# Side-chain swaps in a minibinder against a hemerythrin-like protein

The target is a hemerythrin-like domain-containing protein from Pseudonocardiaceae.

Target sequence: MTMSTENGVGGLPVHIHGFALMHVAMRRDARRIADAAPNVTRANAGPVLTWFDQLRDVIEWHHRTEDDVLFPALRRRVADFAAKEKELAHDHTELDQAMADVSTALRGDVSAVPEAARKFETILLGHLAVEEPTVFPVFVDDLTRQQYLDIENQVMRSAGPGMRAFLFPWLFDGVDKRTADAAAAVSIPPPVRLIGNTVLTWRYDRLLAPIRRLGEPGATNEG

Starting binder sequence: SKEQEKIKKITYQLLAKLLEKVKNMADDEYGDLKKKIKKAIKEIKKYKNPAELTEVLQILAAIAN

Modelled complex:
Amino acid sequence: MTMSTENGVGGLPVHIHGFALMHVAMRRDARRIADAAPNVTRANAGPVLTWFDQLRDVIEWHHRTEDDVLFPALRRRVADFAAKEKELAHDHTELDQAMADVSTALRGDVSAVPEAARKFETILLGHLAVEEPTVFPVFVDDLTRQQYLDIENQVMRSAGPGMRAFLFPWLFDGVDKRTADAAAAVSIPPPVRLIGNTVLTWRYDRLLAPIRRLGEPGATNEG
Amino acid sequence: SKEQEKIKKITYQLLAKLLEKVKNMADDEYGDLKKKIKKAIKEIKKYKNPAELTEVLQILAAIAN
Repeated sequence: MTMSTENGVGGLPVHIHGFALMHVAMRRDARRIADAAPNVTRANAGPVLTWFDQLRDVIEWHHRTEDDVLFPALRRRVADFAAKEKELAHDHTELDQAMADVSTALRGDVSAVPEAARKFETILLGHLAVEEPTVFPVFVDDLTRQQYLDIENQVMRSAGPGMRAFLFPWLFDGVDKRTADAAAAVSIPPPVRLIGNTVLTWRYDRLLAPIRRLGEPGATNEG
Repeated sequence: SKEQEKIKKITYQLLAKLLEKVKNMADDEYGDLKKKIKKAIKEIKKYKNPAELTEVLQILAAIAN
């Protein structure tokens, strides 16, 4: 059976759930913008762009740390990883362009947002379909738990505090409590969890509320 | 330690400033957020690790500005 996050994280070891939940969140949000896109208008595009650019910053950070930290570490431990790395790096470039096109449409011709959002979702899902079968077996079979966690710590040190403020609630949006608590226990210090479950989640919900309203059936943008 | 207490004091001040900025939201939502923040402060008072407390302060400072 191919390891993937298409159905959540239940088939993966808990110590890699932080990484896996980022992929779940990316899948969730690509669908979220695609579902909201038909209801975007010039009048409501500002809040949508604000949220989407935060998502874009996180996704760009995620694959930059893959290219600069994670994949080099895997290449040092797994023969032939370099060939697979080239394909993944190309996918990251396409994904970056697809996200830039969504942002451009939101700033300008909002009638282009539905097509741009569908292209972004298609490219993201295609990329994950290649990346996950490539990297998850390496995490599970070729790294110890501690080797993996050392790489994760190095990656997380590159996230500034503003990004961390978004990452915590974003990672756990829609995740059941048991799964979220288990992942947080591995990767997130207790006092950060305290503000994460309160202030940061409240702030995140206010950021997300306009997009959630646009994704509902029969949505309107009445002021 | 003295450093822990300084970090905690600044953390409390940032949380209080956040509550002031949002006090105009709906009463039930504001009241719930206020209760959650008070519980978080109570638990943070018990915590000892300076590096983890500094991370909290950095995150709060980033969203306050």

Nothing here was measured: all structures and outcomes are computed predictions.

## Ile63 to Asp

Binder Ile63, in helix 3, rests against target Arg203. What happens if it becomes a negatively charged Asp?

The swap is computed to be unfavorable, so the starting sequence remains the working design, the base for each new variant. Asp63 keeps the contact and adds a salt bridge to Arg203, which may not repay the cost of replacing a nonpolar side chain.

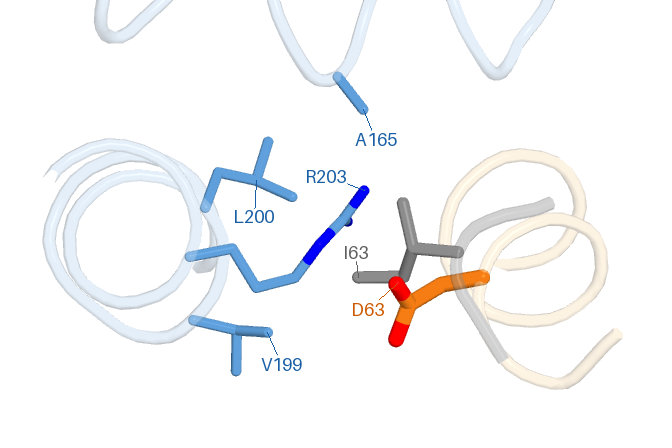
Ile63 to Asp, with the old side chain gray, the new one orange, and target Ala165, Val199, Leu200 and Arg203 blue. In every panel, a dashed line is a polar contact in that particular model; only those that persist from model to model count as bonds in the text.

## Val56 to Met and Leu60 to Trp

In helix 3, binder Val56 touches target Pro191, Val192 and Ile195, while Leu60 meets Ile195. How do the larger Met and Trp fare?

This variant is expected to be a much weaker binder and is dropped. Met56 loses Val192, and Trp60 trades Ile195 for target Val199. The bulky ring may fit poorly, though the pair does not separate the two effects.

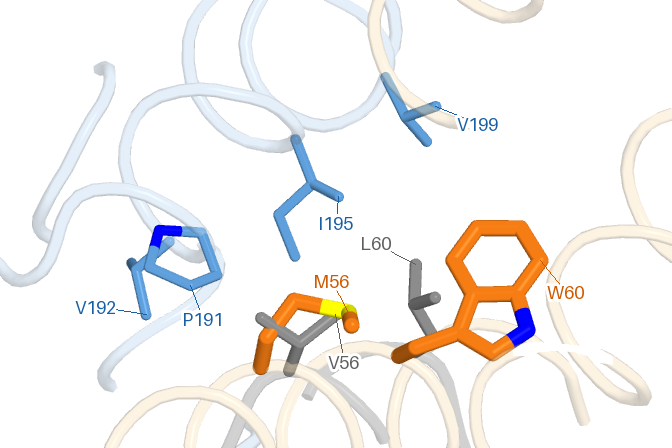
Val56 to Met and Leu60 to Trp, with target Pro191, Val192, Ile195 and Val199.

## Met25 to Trp and Ile63 to Gln

Binder loop residue Met25 lies against target Trp202, and Ile63 against target Arg203. What if they become Trp and Gln?

Together the swaps are expected to hurt badly, and neither is kept. Trp25 retains Trp202 and reaches target Arg206, making a backbone hydrogen bond. Gln63 hydrogen-bonds to Arg203 and touches target Ala165 and Leu200. These added contacts do not explain the loss, although position 63 may prefer a nonpolar residue.

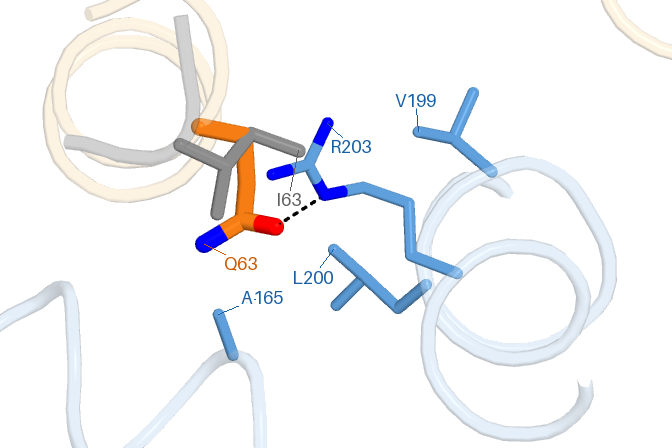
Ile63 to Gln, with target Ala165, Val199, Leu200 and Arg203.

## Ile7 to Thr and Gln58 to Glu

Binder Ile7, in helix 1, has no lasting contact with the target, while Gln58, in helix 3, touches target Pro161. Do Thr and Glu make a difference?

Predicted binding is about the same, and the working design stays. Thr7 remains off the interface and Glu58 keeps Pro161. Contacts gained and lost elsewhere may balance out.

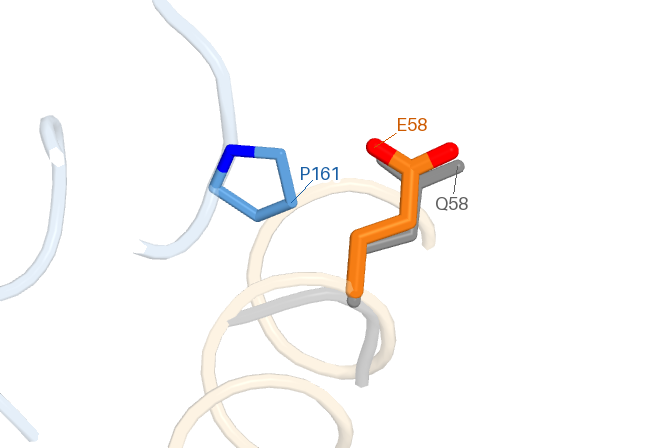
Gln58 to Glu beside target Pro161.

## Ala51 to Pro

Binder Ala51 sits early in helix 3 without a regular partner on the target. What does Pro do here?

It is computed to be unfavorable and is set aside. Pro51 finds no partner either, so contacts offer no explanation. Proline restricts the backbone and may disturb this end of the helix.

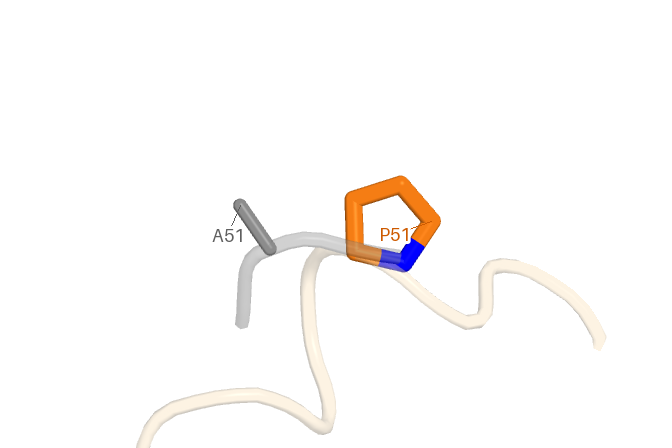
Ala51 to Pro, with the old binder overlaid on the new pose and no target residue near enough to draw.

## Thr11 to Ile

Binder Thr11, in helix 1, makes no consistent contact with the target. Does a nonpolar Ile matter there?

The variant is expected to be a much stronger binder and becomes the working design. Ile11 also stays off the target, but binder Leu18 now reaches target Trp202, and binder Glu29 forms a salt bridge with target Arg206. Ile suits a helix better than Thr and may steady the binder's fold, positioning other residues.

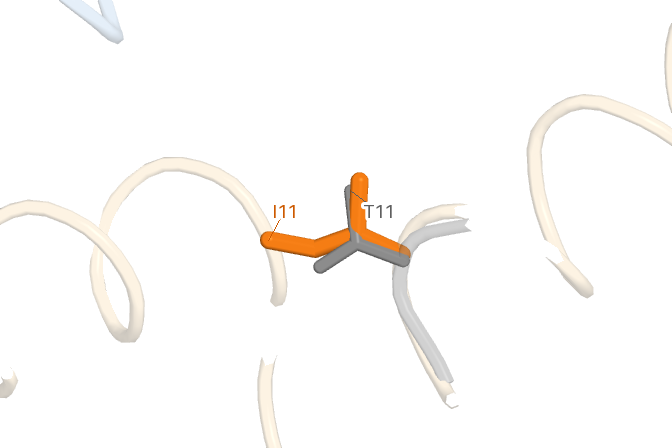
Thr11 to Ile, with no target residue close enough to show.

## Gln58 to Glu

Binder Gln58 still touches target Pro161. How does Glu fare alone, with Ile11 in place?

The swap is computed to be roughly neutral and is not adopted. Glu58 keeps the same contact, suggesting that it does not depend on a neutral side-chain tip.

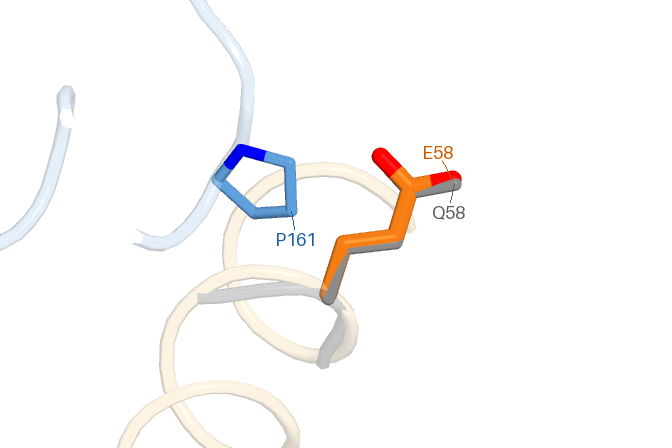
Gln58 to Glu next to target Pro161.

## Leu33 to Ile and Leu60 to Tyr

Binder Leu33, in helix 2, leans on target Trp202, and Leu60 on target Ile195. What follows from swapping in Ile and Tyr?

The pair is expected to hurt, so both leucines stay. Each new residue keeps its partner and adds target Val199, but binder Ile37 loses Val199 and binder Leu18 loses Trp202. The new shapes may displace their neighbors, though neither swap can be blamed alone.

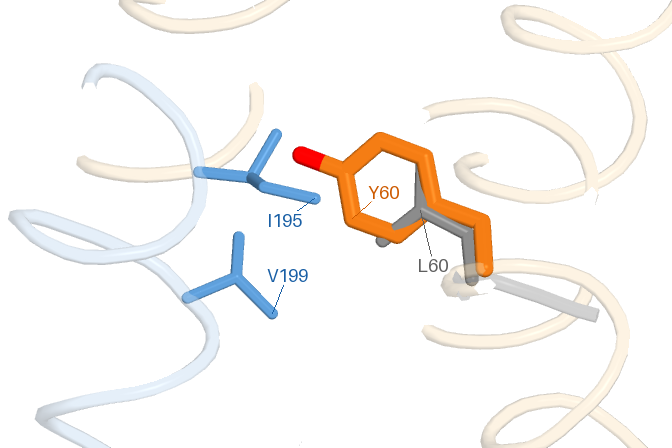
Leu60 to Tyr, with target Ile195 and Val199.

## Leu18 to Lys and Glu29 to Phe

Binder Leu18, in helix 1, touches target Val199 and Trp202, while Glu29, in helix 2, pairs with target Arg206. What if they become Lys and Phe?

This variant is computed to be strongly unfavorable and is discarded. Neither new residue holds a target contact, and binder Val22 and Met25 leave Trp202 as binder Tyr30 moves onto it. Both a charge in a nonpolar cluster and the lost salt bridge could contribute.

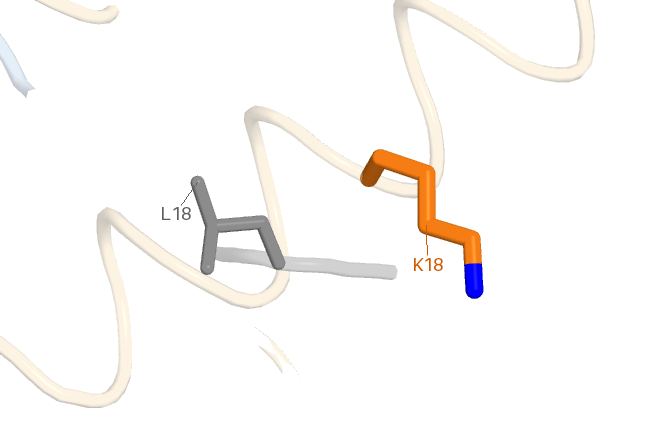
Leu18 to Lys, with the old binder overlaid on the new pose and no target residue within drawing range.

## Ala40 to Val and Tyr47 to Phe

Binder Ala40, in helix 2, only grazes target Leu194 and Thr198. Loop residue Tyr47 meets target Pro190, Pro191 and Leu194. How do Val and Phe compare?

The swaps are expected to help, and both join the working design. Val40 settles against target Leu194 and Ile195, while Phe47 keeps the two prolines. Binder Glu29 gains a backbone hydrogen bond to target Trp202, which binder Asp32 now touches too. Target Val199 meets binder Leu33 in place of Leu18 and Ile37, and Leu18 also leaves Trp202. A closer fit of helix 2 to this nonpolar surface is plausible, but the credit belongs to the pair.

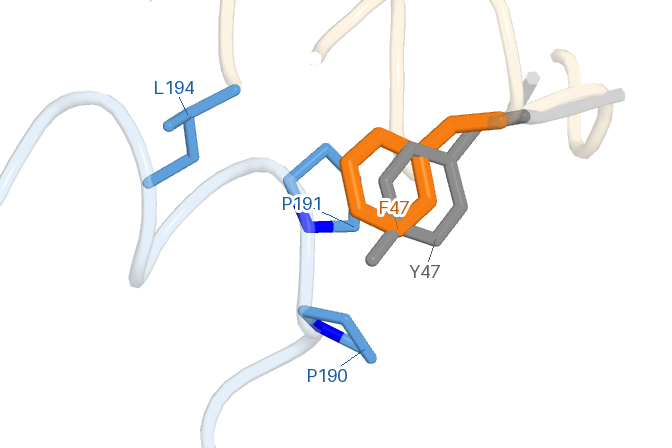
Tyr47 to Phe, with target Pro190, Pro191 and Leu194.

## Glu52 to Met

Binder Glu52, in helix 3, lies against target Pro189 and Pro191. What does an uncharged Met change?

Little change in binding is expected, so Glu52 stays. Met52 touches the same prolines, suggesting that either side chain's carbon atoms can supply this contact.

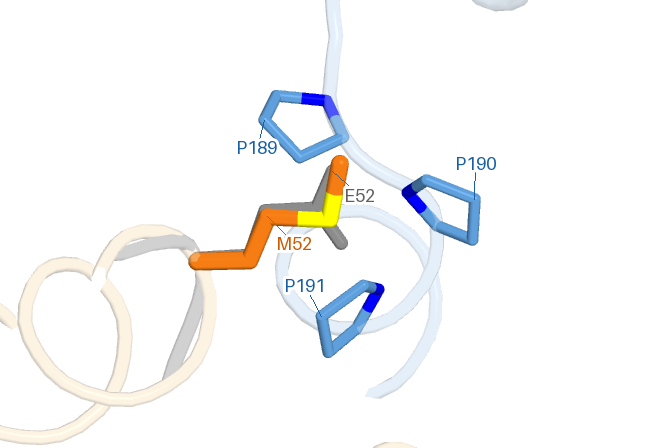
Glu52 to Met, with target Pro189, Pro190 and Pro191.

## Met25 to Arg and Gln58 to Trp

Binder Met25 contacts target Trp202, and Gln58 contacts target Pro161. Where do Arg and Trp leave the design?

It is computed to be about level with the working design, which is retained. Arg25 loses Trp202 and sits near the like charge of target Arg206, while Trp58 spreads across target Gly160, Pro161 and Arg164. A loss and a gain may cancel, or both positions may be tolerant.

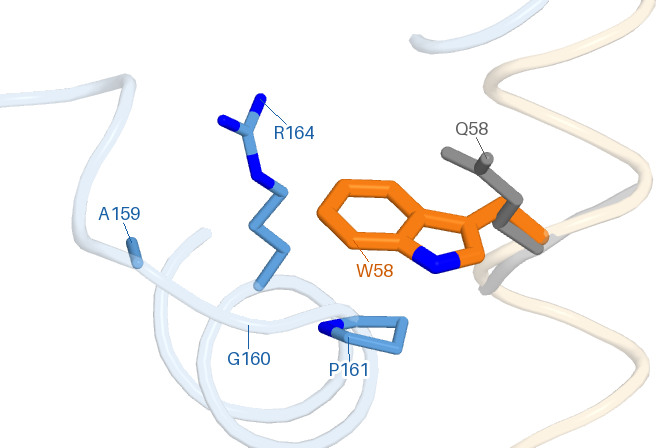
Gln58 to Trp, with target Ala159, Gly160, Pro161 and Arg164.

## Leu33 to Pro and Val56 to Asp

Binder Leu33 touches target Val199 and Trp202, while Val56 sits among target Pro191, Val192 and Ile195. What comes of Pro and Asp here?

A much weaker binder is expected, and the variant is dropped. Pro33 keeps only Trp202, and binder Glu29 loses its hydrogen bond and salt bridge. Asp56 leaves Pro191 and hydrogen-bonds to the backbone of target Arg193, Leu194 and Ile195. Proline may distort helix 2, and burying a charge may cost more than those bonds return.

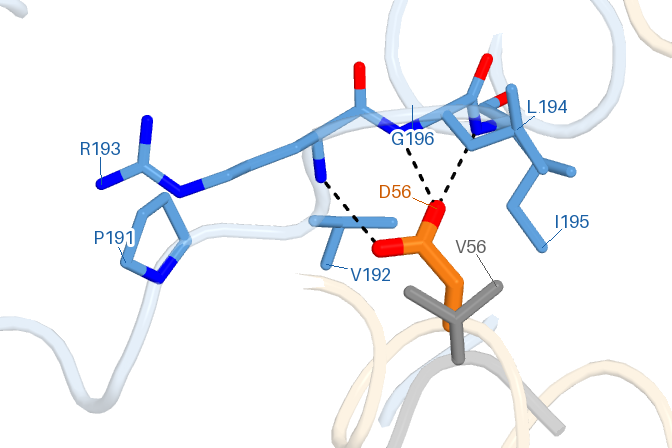
Val56 to Asp, with the target stretch from Pro191 to Gly196.

## Lys36 to Gln

Binder Lys36, in helix 2, runs alongside target Thr198 and Trp202. How does the shorter, uncharged Gln do?

The swap is expected neither to help nor to hurt appreciably, and is not kept. Gln36 holds Thr198, but both it and binder Asp32 lose Trp202, so those contacts probably contribute little.

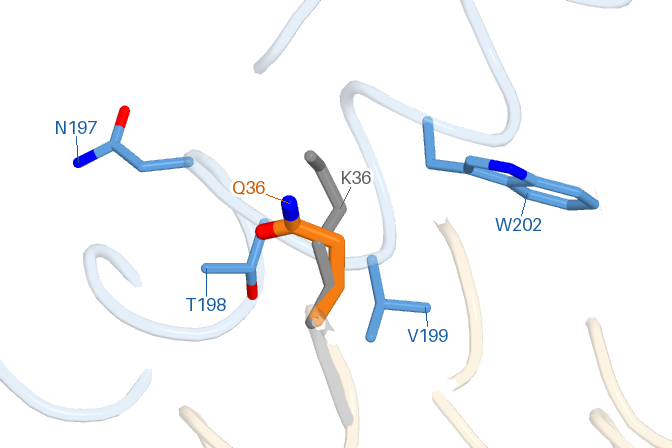
Lys36 to Gln, with target Asn197, Thr198, Val199 and Trp202.

## Glu55 to Asp and Ile59 to Val

In helix 3, binder Glu55 forms a salt bridge with target Arg164 and touches Val192. Binder Ile59 meets target Pro161, Arg164, Ala165, Ile195 and Leu200. What if they shorten to Asp and Val?

The pair is computed to be about neutral, leaving the working design unchanged. Asp55 loses the salt bridge and only brushes the target, while Val59 keeps every partner except Arg164. The preserved nonpolar contacts may matter more than the charge pair.

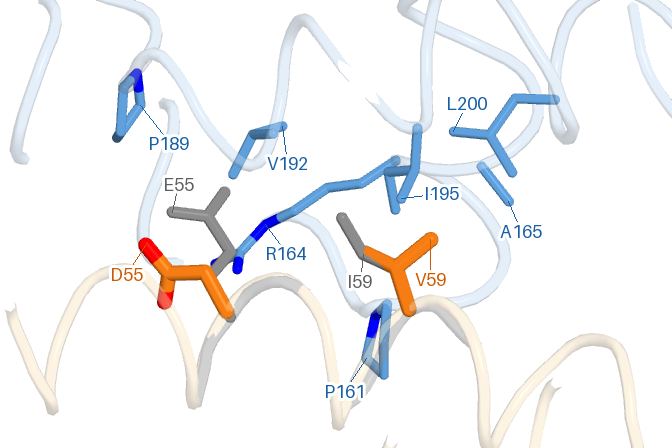
Ile59 to Val and Glu55 to Asp, with target residues including Pro161, Arg164, Val192 and Ile195.

## Leu33 to Phe and Val56 to Met

Binder Leu33 meets target Val199 and Trp202, and Val56 meets target Pro191, Val192 and Ile195. What is the effect of enlarging them to Phe and Met?

Similar binding is expected, and neither is adopted. Phe33 keeps both partners, while Met56 gives up Val192, which binder Ile59 picks up. This tolerance points to Trp60 as the likelier problem in the earlier pairing with Met56, although the surrounding sequence differs.

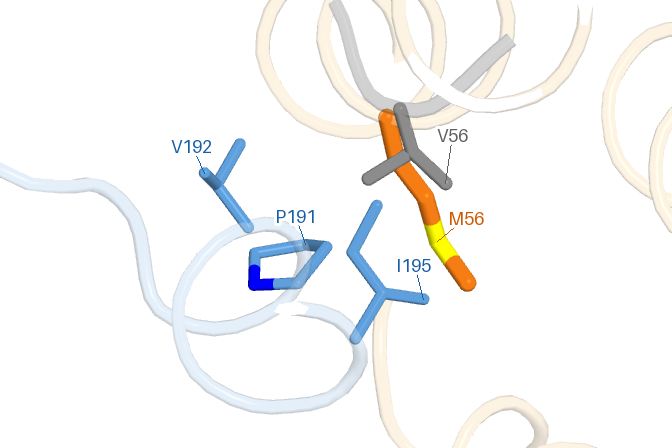
Val56 to Met, with target Pro191, Val192 and Ile195.

## Asp32 to Glu and Val56 to Ala

Binder Asp32, in helix 2, touches target Trp202, and Val56 rests on target Pro191, Val192 and Ile195. How do a longer Glu and a smaller Ala fare?

The computed effect is roughly neutral, so the working design stands. Glu32 only skims Trp202, and Ala56 loses Ile195. Other residues may compensate, as binder Phe47 reaches target Leu194 and binder Leu53 reaches Pro191.

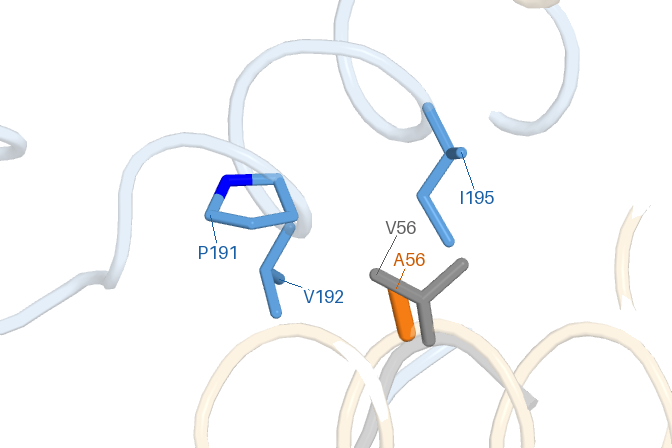
Val56 to Ala, with target Pro191, Val192 and Ile195.

## Leu33 to Phe

Binder Leu33 lies against target Val199 and Trp202. What does Phe do by itself?

The variant is expected to bind about as well and is not carried forward. Phe33 keeps both contacts, though binder Glu29 and Asp32 lose theirs with Trp202. The site appears to accept a ring without rewarding it.

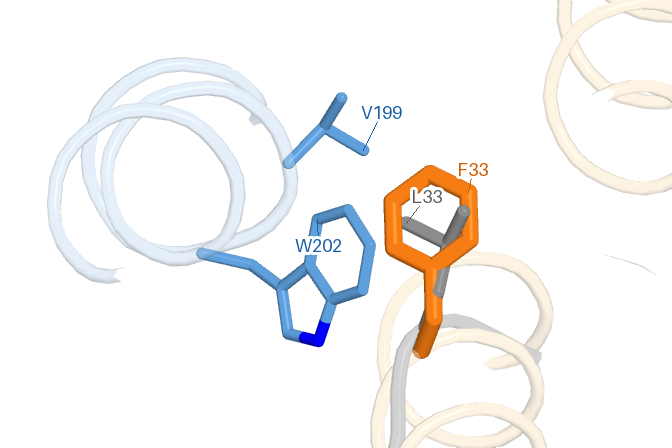
Leu33 to Phe, with target Val199 and Trp202.

## What this target wants from a binder

The best design overall carries Thr11 to Ile, Ala40 to Val and Tyr47 to Phe, and is expected to be a much stronger binder than the start.

Final sequence: SKEQEKIKKIIYQLLAKLLEKVKNMADDEYGDLKKKIKKVIKEIKKFKNPAELTEVLQILAAIAN

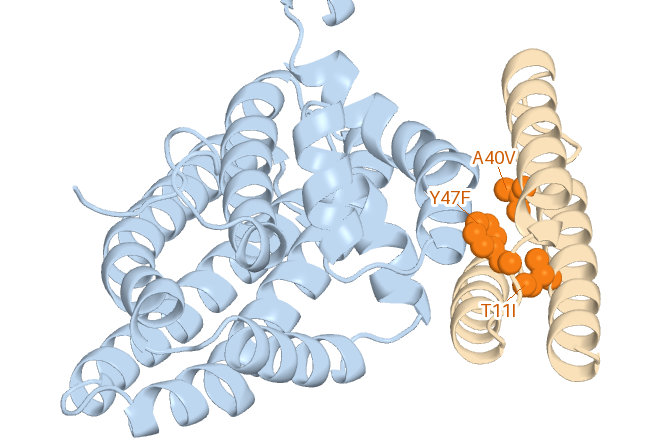
The final complex, with the target pale blue, the binder pale orange and the side chains that differ from the start as orange spheres.

The predictions favor a mostly nonpolar face along binder helices 2 and 3 and the loop between them. Binder Val40, Phe47, Val56, Ile59 and Leu60 cover the target patch formed by Pro190, Pro191, Val192, Leu194 and Ile195. Binder Leu33 meets target Val199 and Trp202, with binder Glu29 pairing with target Arg206 nearby. Away from the interface, Ile is strongly favored over Thr at binder position 11, probably because it supports the fold.

The predictions leave some freedom in size: Leu or Phe at binder position 33 and, within paired swaps, Val, Met or Ala at 56 and Ile or Val at 59. Binder positions 36, 52, 55 and 58 accept the swaps tried with little computed effect.

They favor keeping Ile at 63 over Asp and avoiding Pro at 51. Less certainly, because the swaps come in pairs, they disfavor aromatic rings at 60, Pro at 33, Lys at 18, Asp at 56, Phe at 29, Trp at 25 and Gln at 63. Throughout, well-fitted nonpolar side chains on intact helices are predicted to serve better than hydrogen bonds or salt bridges gained at their expense.